The binder covers a mostly helical patch on a PEP-utilizing enzyme from Bacillota, where nonpolar side chains lie among a few polar and charged ones.

The target sequence is: MPLTGQGRRNGRILTRPEDGDQLQPGEILVTSTTNIGWTPLFPKAAAIVTDVGAPLSHAAIVARELGIPVVVGCGDATAKLVTGDRIVVDGGQGTVRILEKIRESEDQTES

The starting binder, a 63-residue minibinder, is: PLPEANFSEEQKRLIEEAVEAGGVDSEEEFEELARRMGVEPTERMLHAIAYLYARLVQRELNQ

A model of the two together, with the target as the first chain:
């Protein structure tokens, strides 16, 4: 059962796969590019967004095989998003929408 | 022609062992795993190993 106030999907901007412990389960992984070292993080992510990548890139293929929504080749996702932004990813339509920017935290919180 | 993972039983066991230990998060660690498996660390083989690794992680998380 979905619960109001849970299941929020925050973007998590990472630059290195070694920082993957910062990705909380259910967050959306946002990065510039991916390589093989990123692959173990994919199951933890609710969705994956990359700046660089073609539809047949490794990231897109692996995410699809794992059943995880993915949008590649956004161009400037890491420039437009910061960790904590609330976003929605539609892998079927290839879209990323920003629901809420974390500028002035309403309660200083993602608590 | 390798998405079905033509790895031997022993090679698959090594991947499962790596998943249980956790923490494989770099190309270098996948290259080391490939070497232990007796597999040439080509891009294709590393991709295949990492995919199976991630699928096993996913299965653990979904159960």
């Amino acid at each position: 059962m979905p619960l109001t106030g849970q299941g929020r999907r925050n973007g998590r901007i990472l630059t290195r796969p070694e920082d993957g412990d910062q990705l909380q389960p259910g967050e959306i992984l946002v990065t510039s590019t991916t390589n093989i070292g990123w692959t173990p993080l994919f199951p933890k992510a609710a969705a994956i967004v990359t700046d660089v990548g073609a539809p047949l890139s490794h990231a897109a293929i692996v995410a699809r095989e794992l059943g995880i929504p993915v949008v590649v080749g956004c161009g400037d996702a890491t420039a437009k998003l910061v960790t904590g932004d609330r976003i929605v990813v539609d892998g079927g339509q290839g879209t990323v929408r920003i629901l809420e920017k974390i500028r002035e935290s309403e309660d200083q919180t993602e608590s | 022609p390798l998405p079905e993972a033509n790895f031997s039983e022993e090679q698959k066991r090594l991947i499962e062992e790596a998943v249980e230990a956790g923490g494989v998060d770099s190309e270098e660690e996948f290259e080391e795993l490939a070497r232990r498996m007796g597999v040439e660390p080509t891009e294709r083989m590393l991709h295949a190993i990492a995919y199976l690794y991630a699928r096993l992680v996913q299965r653990e998380l979904n159960q």

On the target, the patch takes in a helical stretch from I36 to K44, another from H58 to L66, and nearby loop residues such as E18. The binder meets it mainly with its third helix, helped by its second. Every structure and binding outcome here comes from computation, with nothing measured. Each step makes one or more swaps in the reference, the best design so far.

## Step 1: Position 27

What happens if we swap E to V at position 27, in the binder's second helix? Predicted affinity rises. The glutamate rests against target I36, while valine touches both I36 and N35. A compact nonpolar group probably sits comfortably beside the isoleucine. This variant becomes the reference.

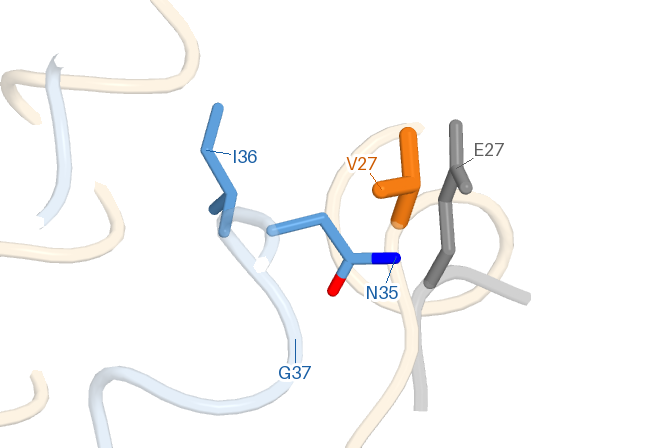
E to V at binder position 27 beside target N35, I36 and G37, with the old side chain gray, the new one orange and target residues blue. Here and below, any dashes link polar atoms that lie close in one sampled model; the text goes by what most predictions agree on, which may be fewer bonds.

## Step 2: Positions 27, 46 and 61

What about V to L at position 27, L to F at position 46 and L to Y at position 61, together? Predicted affinity falls sharply, and the model cannot place the binder reliably. In the reference, V27 and L46 lie by target I36, and L61 meets P43 and K44. Each replacement is larger, so crowding is plausible, but we cannot single out a culprit.

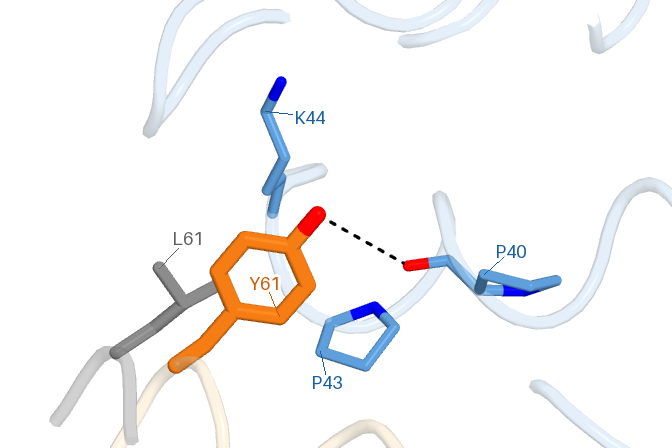
L to Y at position 61, with target P40, P43 and K44.

## Step 3: Position 27

How does V to N at position 27 fare? It brings a large fall in predicted affinity. Asparagine only grazes target N35, I36 and G37, and binder H47 trades its contact with V62 for one with I36. Looser packing may contribute, though these shifts hardly explain so large a loss.

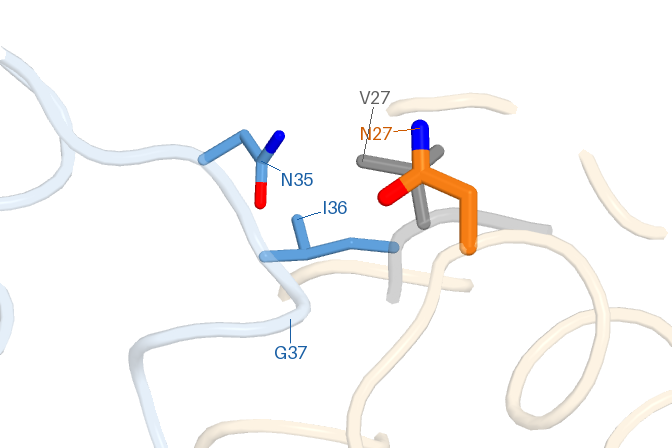
V to N at position 27, with target N35, I36 and G37.

## Step 4: Position 47

What does H to W at position 47, in the third helix, do? Predicted affinity rises. The histidine touches target H58, I61 and V62. Tryptophan gives up I61, keeps the others, reaches N35, I36, T39 and A59, and hydrogen-bonds to H58. Its broad ring spans both helical stretches, which likely outweighs binder A54 losing touch with T39. We carry W47 forward.

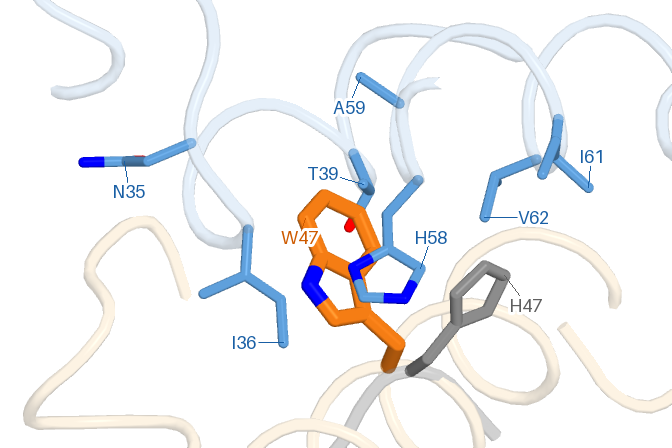
H to W at position 47, with target N35, I36, T39, H58, A59, I61 and V62.

## Step 5: Position 58

And Q to Y at the binder's position 58? Predicted affinity falls a long way. Glutamine lies against target P43 and L66 and hydrogen-bonds to the L66 backbone. Tyrosine keeps only P43, and binder A54 also loses L66. The rigid ring apparently cannot stand in for a flexible amide that reaches the backbone.

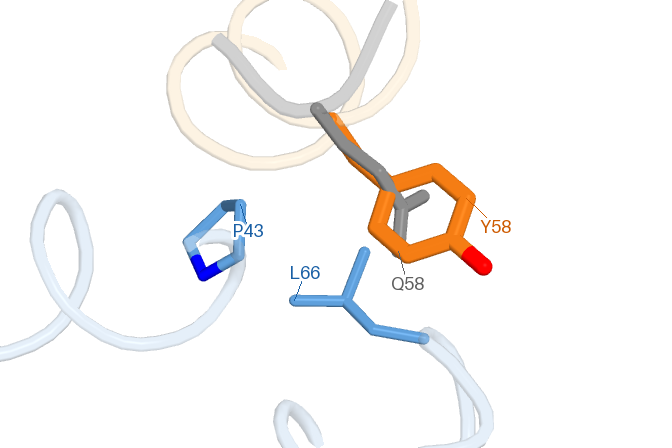
Q to Y at position 58, with target P43 and L66.

## Step 6: Position 20

Does reversing a charge, E to R at position 20, matter? Predicted affinity stays about level. Neither side chain, here in the first helix, makes lasting contact with the target, which probably explains the indifference. The reference keeps E20.

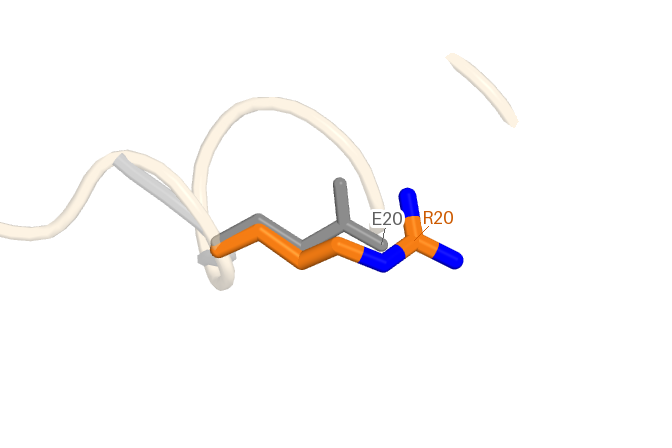
E to R at position 20, with no target residue close enough to draw.

## Step 7: Positions 27, 43 and 60

Suppose we combine V to E at position 27, E to S at position 43 and E to R at position 60? Predicted affinity rises, and all three swaps enter the reference.

The contacts do not explain why. The restored E27 keeps target I36 but loses N35. S43 only brushes H58, where glutamate packed and made a hydrogen bond, and position 60 stays clear of the target. Binder F30 also loses G37, and A50 loses T39. The binder's net charge becomes less negative, which might help, but no single swap can take the credit.

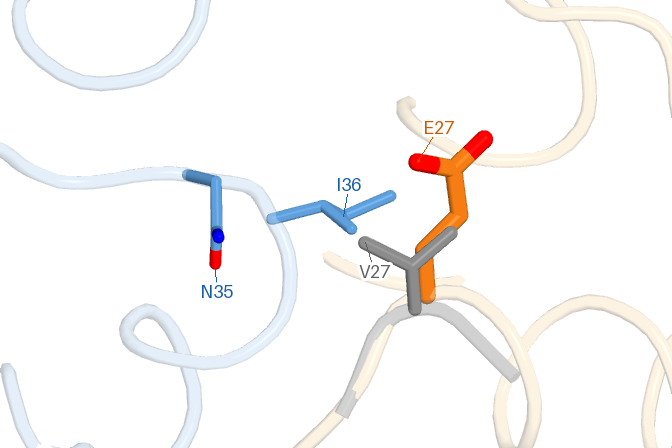
V to E at position 27, with target N35 and I36.

## Step 8: Position 46

What follows from L to Y at position 46? Predicted affinity falls steeply, with no dependable placement of the binder. The leucine only skims target I36, so lost contact seems an insufficient reason. A bulky, hydroxyl-tipped ring may instead crowd the interface or disturb the binder's own packing.

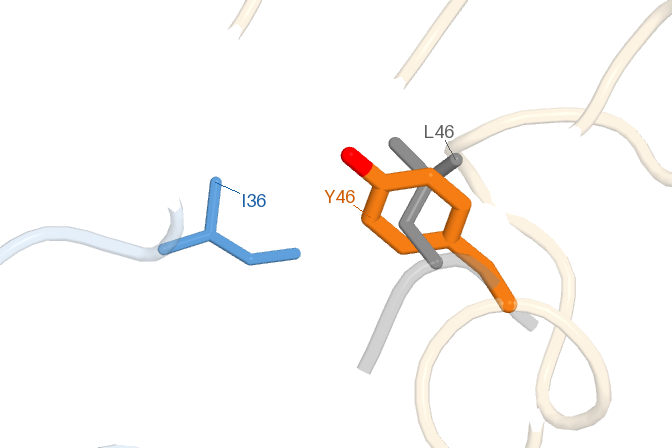
L to Y at position 46 near target I36, with the variant laid onto the earlier design's pose.

## Step 9: Position 50

Where does A to L at position 50 take us? To a large fall in predicted affinity, and no trustworthy model of the complex. Alanine's methyl group sits directly against target I36. Leucine probably needs more room than the gap offers, holding the third helix away from the surface.

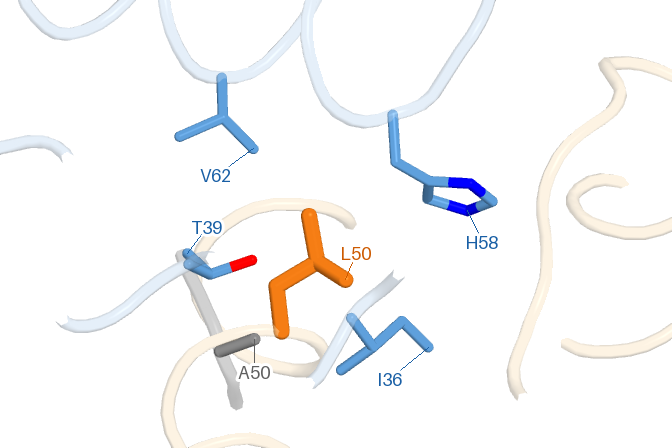
A to L at position 50, with target I36, T39, H58 and V62.

## Step 10: Position 30

How about F to L at position 30, in the second helix? Predicted affinity falls markedly. Phenylalanine covers target I36 and P40, whereas leucine reaches only I36. Aromatic faces pack well on proline rings, so nonpolar character alone seems insufficient here.

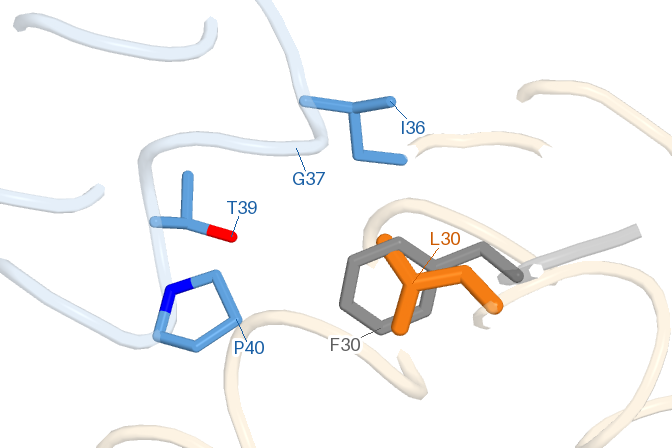
F to L at position 30, with target I36, G37, T39 and P40.

## Step 11: Position 58

What comes of Q to L at position 58? Predicted affinity falls heavily. The binder settles in a different pose, where leucine meets target V62, E65 and L66 but leaves P43. Its side chain cannot hydrogen-bond to the L66 backbone. Tyrosine lost that bond too, suggesting that it helps hold the helix in register.

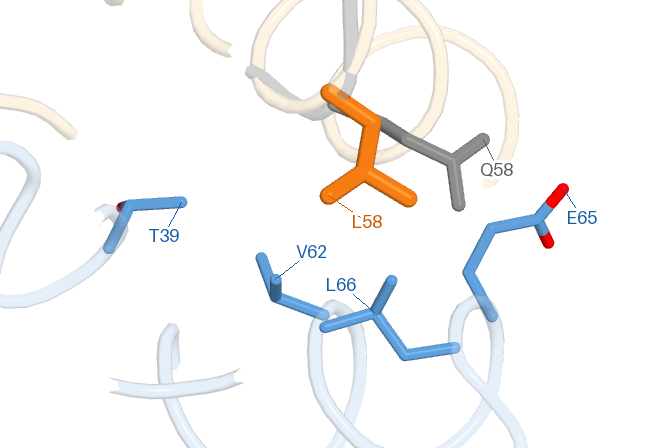
Q to L at position 58 with target T39, V62, E65 and L66, the old binder laid onto the new pose.

## Step 12: Positions 2, 46 and 54

What if we make L to K at position 2, L to F at position 46 and A to N at position 54? Predicted affinity falls far below the reference, and the binder's position becomes uncertain. L2, in a loop, had rested on target I61, V62 and E65, L46 just reached I36, and A54 sat against P43 and L66. Added charge, bulk or polarity could each upset these largely nonpolar contacts, and the step cannot separate them.

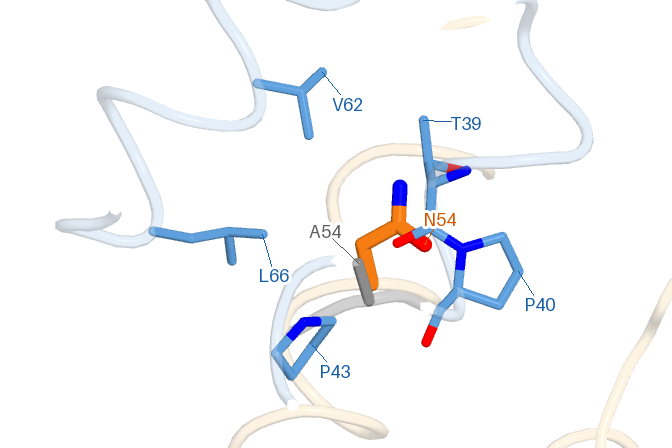
A to N at position 54 with target T39, P40, P43, V62 and L66, the variant laid onto the earlier design's pose.

## Step 13: Positions 46, 47 and 58

Now, L to A at position 46, W to A at position 47 and Q to M at position 58? Again predicted affinity falls sharply, and no convincing complex emerges. These swaps remove the slight touch on target I36, the ring spanning both helical stretches, and the amide bonded to L66. Earlier steps make the latter two plausible causes, though neither is isolated here.

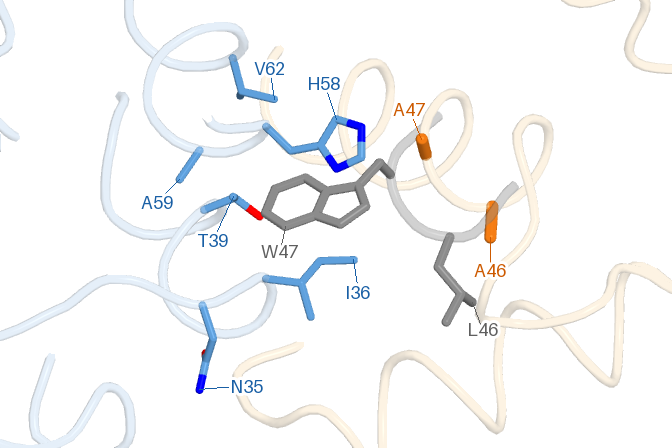
W to A at position 47 and L to A at position 46 with target N35, I36, T39, H58, A59 and V62, the variant laid onto the earlier design's pose.

## Step 14: Position 54

What does A to L at position 54 bring? A steep fall in predicted affinity, with no reliable pose. Alanine fits against target P43 and L66, a helical turn along from binder A50. Leucine is nonpolar too, so size is the likely problem.

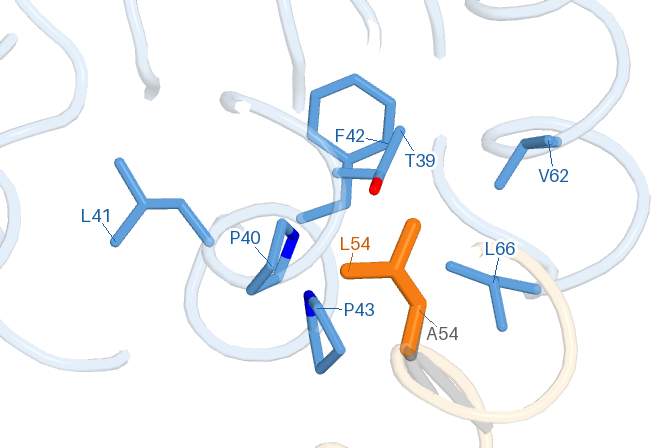
A to L at position 54 with target T39, P40, L41, F42, P43, V62 and L66, the variant laid onto the earlier design's pose.

## Step 15: Position 50

How does the design respond to A to F at position 50? Predicted affinity falls greatly, and the model finds no secure placement. A rigid ring replaces the methyl group beside target I36. Together with the leucine result, this suggests a space too shallow for large side chains.

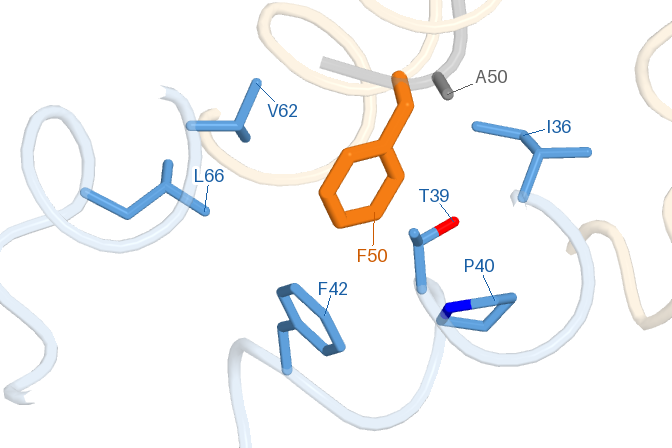
A to F at position 50, with target I36, T39, P40, F42, V62 and L66.

## Step 16: Position 24

What about V to E at position 24, in the loop before the second helix? Predicted affinity falls substantially, leaving the pose in doubt. Valine only brushes target G37 and P40, which explains little. Glutamate might be repelled by nearby target E18, or might unsettle the binder's loop.

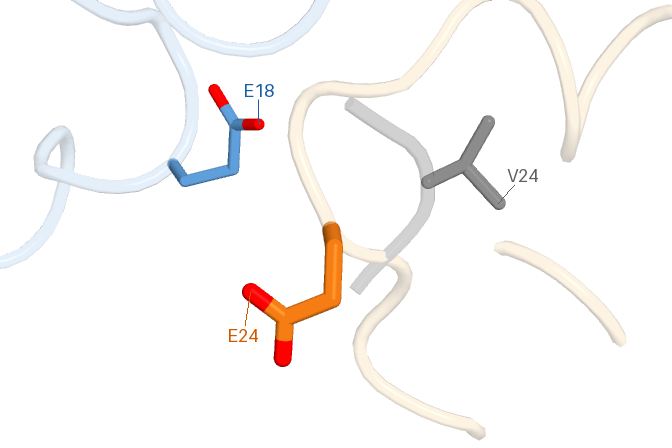
V to E at position 24 near target E18, with the variant laid onto the earlier design's pose.

## What this target wants

The best design comes from step 7, with a confidently modelled interface and predicted affinity far above the start. Because position 27 returns to E, it differs from the starting binder only by S43, W47 and R60.

Its sequence is: PLPEANFSEEQKRLIEEAVEAGGVDSEEEFEELARRMGVEPTSRMLWAIAYLYARLVQRRLNQ

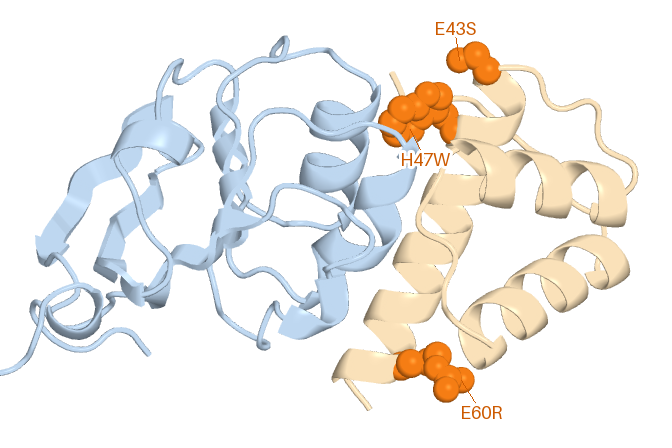
The final complex, with the target pale blue, the binder pale orange and side chains that differ from the start as orange spheres.

The predictions favor tryptophan at binder position 47, spanning target I36 to V62 and hydrogen-bonding to H58. They favor phenylalanine at 30, covering I36 and P40, and glutamine at 58, bonded to the L66 backbone. Between these, alanines at 50 and 54 appear to let the helix lie close. Binder L2, D25, Y51, Y53, R55, V57 and L61 complete the interface, though none is tested alone.

Position 27 accommodates valine or glutamate depending on context, and position 20 tolerates a charge reversal. The predictions argue against bulk at 50 or 54, tyrosine at 46, leucine at 30, tyrosine or leucine at 58, asparagine at 27 and glutamate at 24.